A nanobody against a Streptomyces STAS domain

The starting design is a nanobody that sits against a mostly helical face of a STAS domain-containing protein from Streptomyces. All three of its CDR loops reach the target, with some help from the framework. Every structure and binding effect described here is computed, and none has been measured.

The target sequence: MAIRSTPSESPALLLLALDGELDVLNVGKLSDTVVDALEAGRRHLLVDLTGVTWCDVGSLYTLLGMRHAAIHAGGSLSLTAASDCVHEALDRVRLRGLLPFVERRGRPGDAR

The starting nanobody: EVQLVESGGGLVQAGGSLRLSCVASGIIFSSAFLAWYRQPPGNERDWVATIFRHRTYYADSVKGRFTVSRDNAKNTLYLQMNSLEPEDTATYYCWDSRYGIWGQGTLVTVSS

A model of the two together, with the target as the first chain:
């Protein structure tokens, strides 16, 4: 699993993109990235999961843990888009309402 | 093979204190969001506190009274509960974000 961060003109915003498999063994790297970003002053984290080729349920629960940290910092953590396997897993474990997607270009629900 | 075992619950008078423990086997806590949740009788499970590395996060209802901590050498998560109120009566559950797993819980009853 690779993590790409995209600089933003806004100092409070960070975009993160994941590539590869997302599982409980590697999600800790993302957790560190998110918490370090919040400590550095980022508040609004956007996570792009379109490059995720496989994911387990535990890694998705760990995103919820990251969201706890962001909310406590006065910010947010949201998904911009996700691959089919992530969408399927979110629905299977009923996490979609707890891990919100941001709306894109004014079209509600368009995650990809 | 992966297990979380909570202990330390019991009956306590209002104003009292308890320390809960959660011992993990089959996993190592070191890079997870670890959390305590509680389920009051007849109610849904509520988030209580989360720890990641040296950062701690608390629900407003327990802030200032509860302290979450961990001992990585013992693979143990703790919840120190002070100034207990009857509203703190619940079954308390340990949660590891990476695996989305729960222990069986430990009952805390706060009387009078």
């Amino acid at each position: 699993m690779a993590i790409r961060s995209t600089p933003s003109e806004s100092p409070a915003l960070l975009l993160l993109a994941l590539d590869g498999e997302l599982d409980v063994l590697n999600v800790g790297k993302l957790s560190d990235t998110v918490v370090d970003a919040l400590e550095a002053g980022r508040r609004h984290l956007l996570v792009d999961l379109t490059g995720v080729t496989w994911c387990d349920v535990g890694s998705l629960y760990t995103l919820l843990g990251m969201r706890h940290a962001a909310i406590h910092a006065g910010g947010s953590l949201s998904l911009t888009a996700a691959s089919d396997c992530v969408h399927e897993a979110l629905d299977r474990v009923r996490l979609r309402g707890l891990l919100p997607f941001v709306e894109r270009r004014g079209r509600p629900g368009d995650a990809r | 093979e992966v297990q979380l075992v909570e202990s330390g619950g019991g009956l306590v008078q209002a104003g009292g204190s308890l320390r809960l423990s959660c011992v993990a086997s089959g996993i190592i806590f070191s890079s997870a969001f670890l959390a305590w949740y509680r389920q009051p009788p007849g109610n849904e499970r509520d988030w209580v506190a989360t720890i990641f590395r040296h950062r701690t996060y608390y629900a407003d209802s327990v802030k200032g009274r509860f302290t979450v901590s961990r001992d990585n050498a013992k693979n143990t998560l703790y919840l120190q509960m002070n100034s207990l109120e009857p509203e703190d009566t619940a079954t308390y559950y340990c949660w590891d974000s990476r695996y989305g797993i729960w222990g069986q819980g430990t009952l805390v009853t706060v009387s009078s």

Residues are numbered sequentially along each chain, without an antibody numbering scheme. The binder's F33, in CDR1, lies across target residues S31, V35, T62, G65 and M66. In CDR2, F52 rests on the target's S31 and V35, while R53 and R55 form salt bridges with its D32 and E39. Framework residues Y37 and W47 meet the target's H68, and CDR3 reaches its V24, Y61 and T62. Each variant below is compared with its parent, the best design up to that point.

What does F33Y/Y57F/G100R, one mutation in each CDR, do to this design? It brings a predicted loss. In the parent, F33 fills a largely nonpolar patch, Y57 lies on the target's A69 and H72, and G100 only grazes its G58 and Y61. The variant has no reliable pose. A buried hydroxyl at 33 or a bulky charge at 100 could be costly, but the three mutations cannot be separated here.

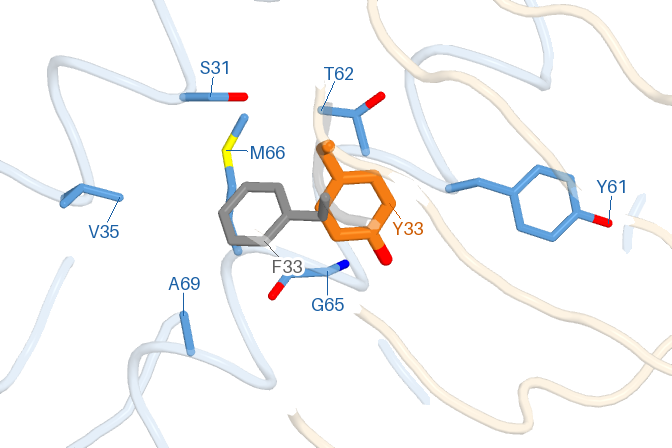
F33Y near target residues S31, V35, T62, G65 and M66, with the old side chain in gray, the new one in orange and the target in blue. Only one of the repeated predictions is pictured each time, with dashes for its possible hydrogen bonds; the text goes by what most predictions agree on, which may be fewer bonds.

Can a small branched side chain stand in for a CDR2 ring, as in F52V? The result is a predicted loss. F52 covers the target's S31 and V35, and with valine the nanobody cannot be placed with confidence. Valine is also hydrophobic, so the likely problem is its shorter reach and lack of a flat face.

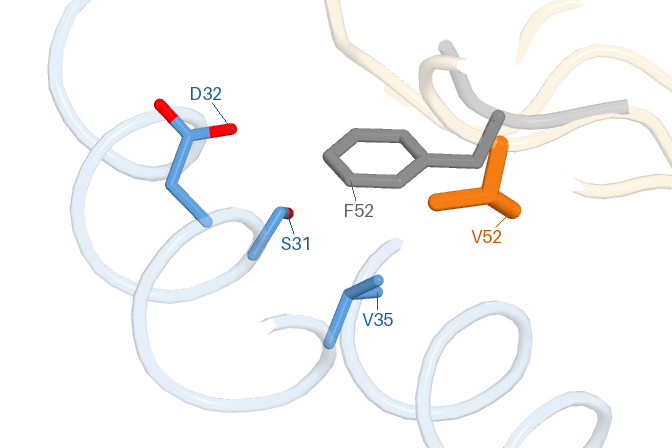
F52V, with the variant laid onto the parent's pose, beside target residues S31, D32 and V35.

How does Y57F fare alone? It gives a predicted gain and becomes the parent. Without its hydroxyl, this CDR2 ring leaves the target's A69 and H72 and just brushes V35, and the whole pose shifts. The binder's W95 trades the target's Y61 for G65 and H68, while W47 loses its packing against H68 and S97 against T62. Since the new ring touches so little, the benefit may come from the reseating of the nanobody.

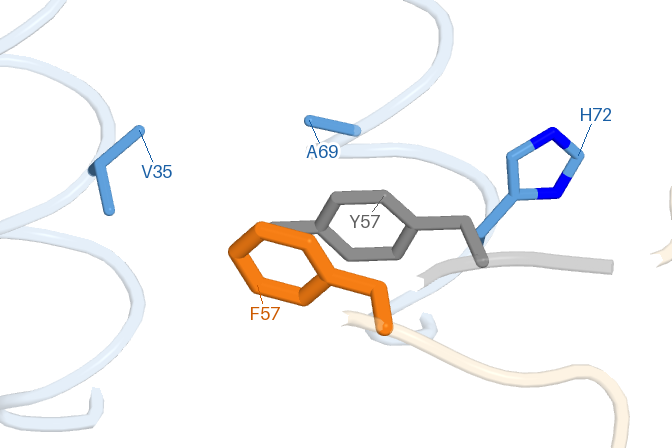
Y57F with target residues V35, A69 and H72.

What about leucine in CDR2, with F52L? Here the predicted loss is large. The parent's F52 now spans the target's S31, D32 and V35, whereas the leucine variant finds no dependable pose. Taken with valine, this suggests that greasiness is not enough and that the helix surface suits an aromatic ring.

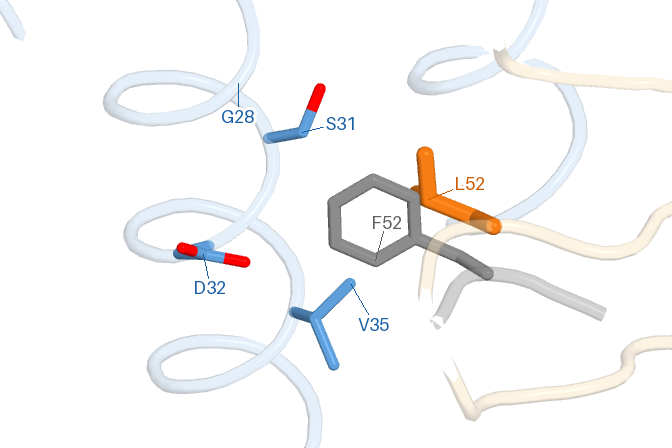
F52L with target residues G28, S31, D32 and V35.

And if that leucine has company, in F52L/R53H/R98W? This too is a large predicted loss, with no trustworthy pose. Besides removing the ring at 52, it replaces the arginine that pairs with the target's D32 by a shorter, mostly neutral histidine. It also puts tryptophan where R98 skims the target's G58, Y61 and T62. F52L does comparable harm alone, so little can be read into the other two mutations.

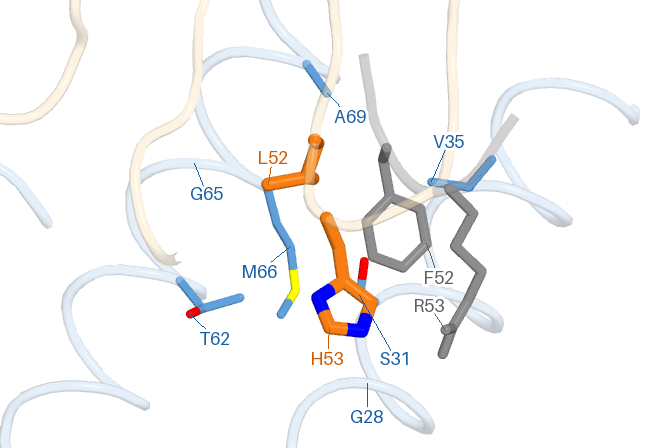
F52L and R53H, shown with target residues including G28, S31 and V35.

How does the design respond to F33N/R55D/R98F? A large loss is predicted, and the variant's placement is uncertain. Asparagine replaces the broad CDR1 ring with a small polar group. R55, which in this parent pairs with the target's D36, becomes an acid that would be expected to repel it. Either could be damaging, and the effect of phenylalanine at the lightly engaged position 98 cannot be picked out.

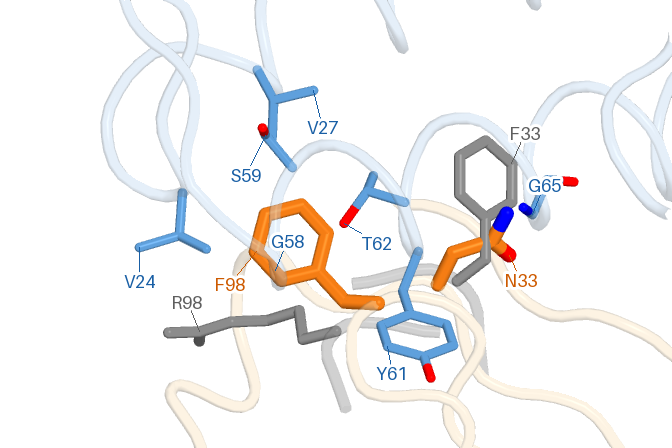
F33N and R98F, with the variant laid onto the parent's pose, and target residues including V24, G58, T62 and G65.

What happens with just R98Y, in CDR3? The outcome is a predicted gain, and the mutation is carried forward. Arginine makes only glancing contact with the target's G58, Y61 and T62, while tyrosine settles against V24 and G58. The binder's F29 also comes to rest on V24. A valine and a glycine offer nothing to a positive charge, so a flat ring is plausibly the better partner.

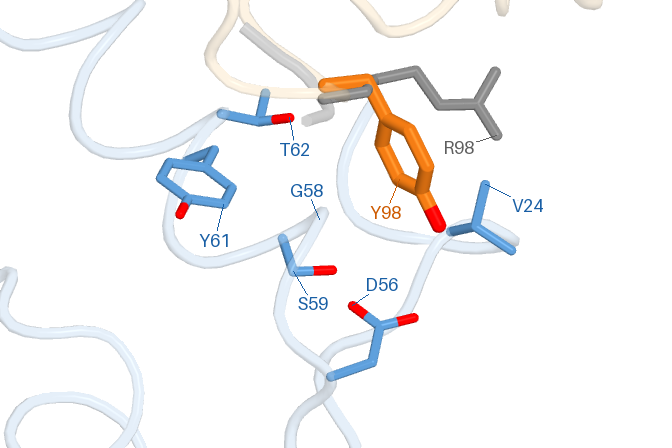
R98Y with target residues V24, G58, Y61 and T62.

Does proline suit CDR1, in F33P? It produces a predicted loss. Proline keeps the target's G65 and M66 but gives up S31, V35 and T62. Neighbors partly fill in: the binder's S31 makes a backbone hydrogen bond to the target's S31, A32 meets T62, and F52 reaches M66. However, F52 loses the target's D32 and W95 loses L64. Scattered new contacts apparently do not replace one ring bridging two helices.

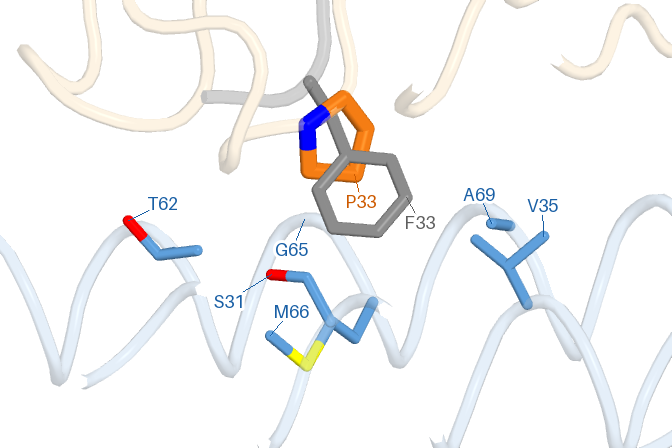
F33P with target residues S31, V35, T62, G65 and M66.

What comes of three larger side chains, S31Y/F33Y/G100I? They lead to a large predicted loss, and no pose is convincing. In the parent, the binder's S31 lies just within reach of the target's V24, V27, G28, S31 and T62, and G100 is similarly close to Y61. Those small residues may leave little spare room, though the hydroxyl added at 33 is another suspect.

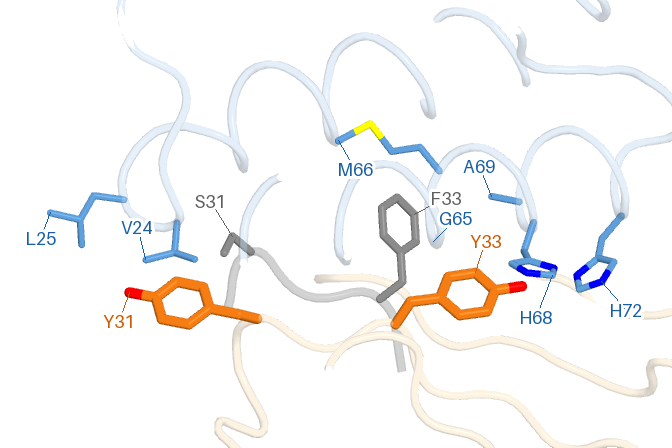
F33Y and S31Y, shown with target residues including V24, L25, G65 and M66.

Does the hydroxyl at 98 matter, as Y98F asks? Removing it is a predicted loss. Phenylalanine lies against the target's V24 and G58 just as tyrosine does, so the contacts do not explain the difference. A polar tip may simply be more comfortable at this edge of the interface.

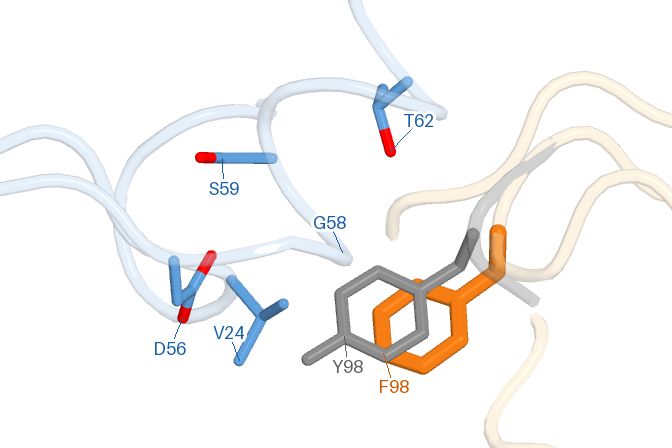
Y98F with target residues V24, D56, G58, S59 and T62.

Where does S31L/T50V/F52Q take the design? To a large predicted loss. Glutamine at 52 still touches the target's S31 and V35 and hydrogen bonds to S31 and D32. L31 only brushes the target's S31, and position 50 swaps a faint contact with H72 for one with H68. R55 gains a salt bridge to the target's D32 and F57 gains A69 and H72, while F29 leaves V24. The result fits a need for a ring at 52, even when hydrogen bonds are on offer, but the other mutations may share the blame.

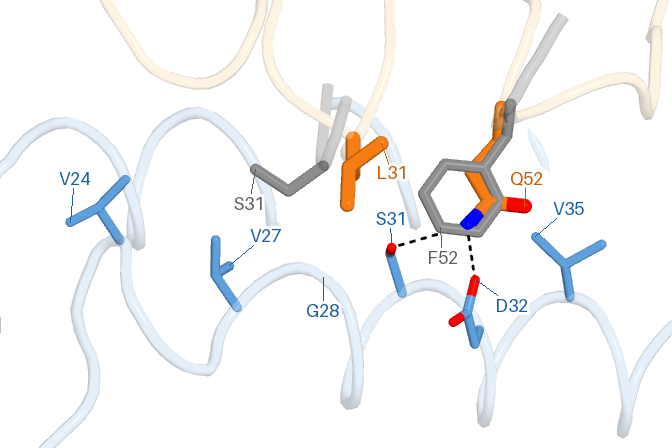
F52Q and S31L with target residues V24, G28, S31, D32 and V35.

What is the effect of S30D/F52Y/Y99N? The predicted gain is large, and all three mutations pass into the new parent. Tyrosine at 52 keeps a ring on the target's S31 and V35 and adds a hydrogen bond to D32. Position 30 has no steady contact before or after, and 99 still only grazes the target's Y61. In the framework, Y37 and W47 close on the target's H68, with W47 hydrogen bonding to it. Packing is lost between F29 and V24, W47 and H72, and Y98 and G58. F52Y offers the most direct explanation, but no variant tests it alone.

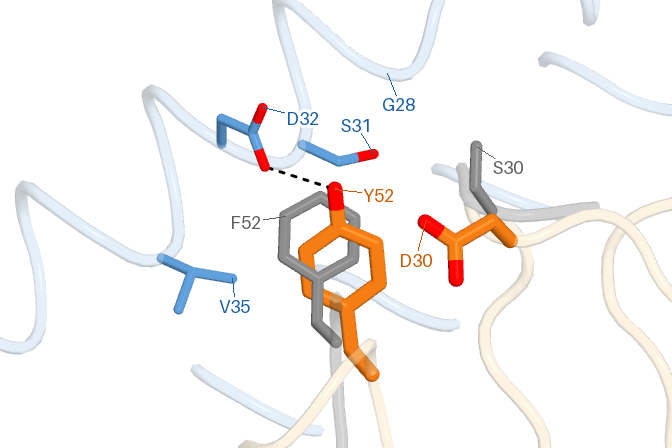
F52Y and S30D with target residues G28, S31, D32 and V35.

Can the interface accommodate F33Y/T50F/F57V? The models give a large predicted loss and no settled pose. In this parent, T50 hydrogen bonds to the target's H68, which phenylalanine cannot do, and F57 covers V35, A69 and H72, a wide span for valine. Tyrosine at 33 again appears in a losing variant, though always alongside other mutations.

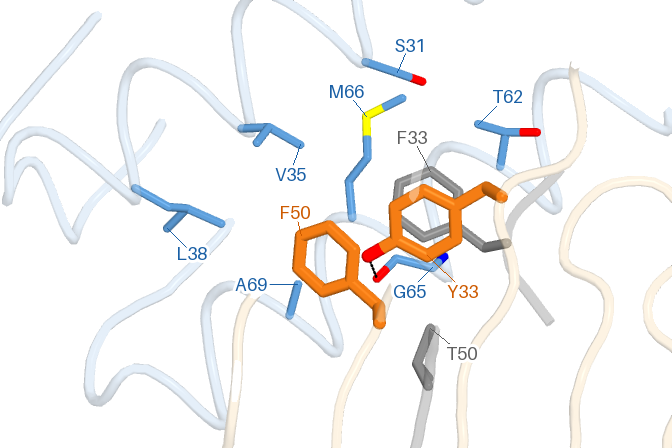
F33Y and T50F, shown with target residues including S31, V35, T62, G65 and M66.

How much can one methyl group in CDR3 do, with S97T? Enough for a large predicted loss. Threonine keeps serine's light contacts with the target's G58, Y61 and T62 and adds another with G65. Farther away, Y37 and W47 lose their hold on the target's H68, including the hydrogen bond from W47. In exchange, F29 meets the target's V24, W47 meets H72, and Y52 bonds to the backbone of G28. The branched side chain may nudge the nanobody enough to loosen the framework contacts.

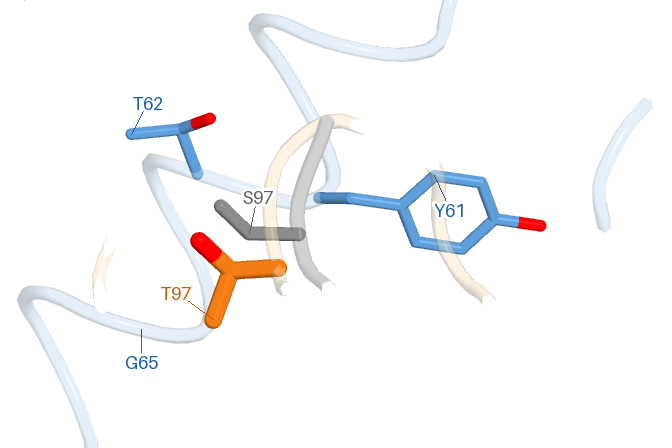
S97T with target residues Y61, T62 and G65.

What if the original tyrosine returns, with F57Y? Predicted binding is about unchanged, and the parent stays. Tyrosine keeps the target's A69 and H72 but lets go of V35, while R55 adds packing against E39. The earlier advantage of phenylalanine thus seems to depend on the surrounding design.

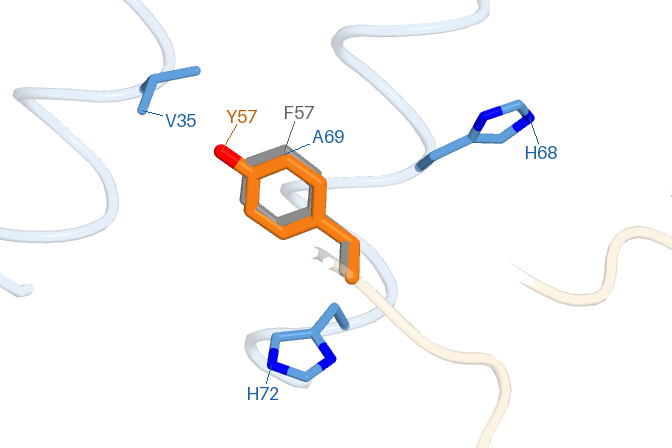
F57Y with target residues V35, H68, A69 and H72.

And what of proline in CDR2, with Y58P? There is no clear predicted gain or loss, so the parent is kept. Position 58 hydrogen bonds to the target's H72 through its backbone, and proline preserves that bond while adding side-chain contact. R55 again leans on the target's E39, but the binder's K63 loses its bond to the H72 backbone. The tyrosine ring appears dispensable here.

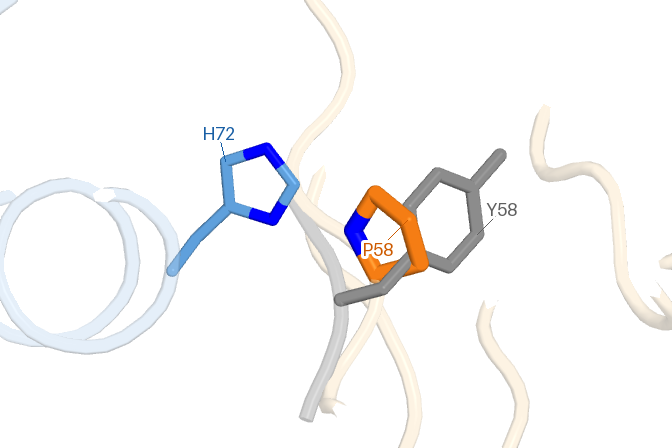
Y58P with target residue H72.

The best design overall carries S30D/F52Y/Y57F/R98Y/Y99N. It shows a large predicted gain over the start, and its modelled interface is confident.

Its sequence: EVQLVESGGGLVQAGGSLRLSCVASGIIFDSAFLAWYRQPPGNERDWVATIYRHRTFYADSVKGRFTVSRDNAKNTLYLQMNSLEPEDTATYYCWDSYNGIWGQGTLVTVSS

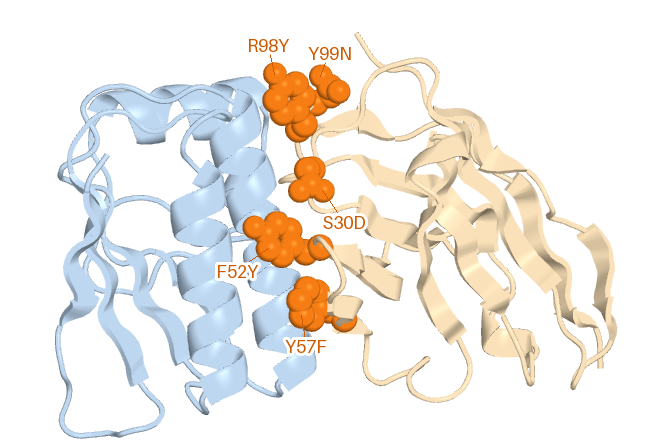
The whole final complex, with the target in pale blue, the binder in pale orange and the side chains that differ from the start as orange spheres.

For this target, the predictions favor aromatic rings across the helical face, with polar partners around them. The binder's F33 bridges the target's S31, V35, T62, G65 and M66, and no variant that replaces it does as well. Position 52 wants a ring on the target's S31 and V35, and the best design uses a tyrosine that also bonds to D32. Tyrosine is preferred at 98, against the target's V24, while either phenylalanine or tyrosine serves at 57 in the final setting.

Around these rings, the binder's R53 and R55 pair with the target's acidic D32, D36 and E39. Its Y37, W47 and T50 hydrogen bond to the target's H68, and W95 covers Y61, L64 and H68. These look worth keeping, although none is tested by a single mutation. The predictions argue against valine or leucine at 52, proline at 33, and threonine in place of the small serine at 97.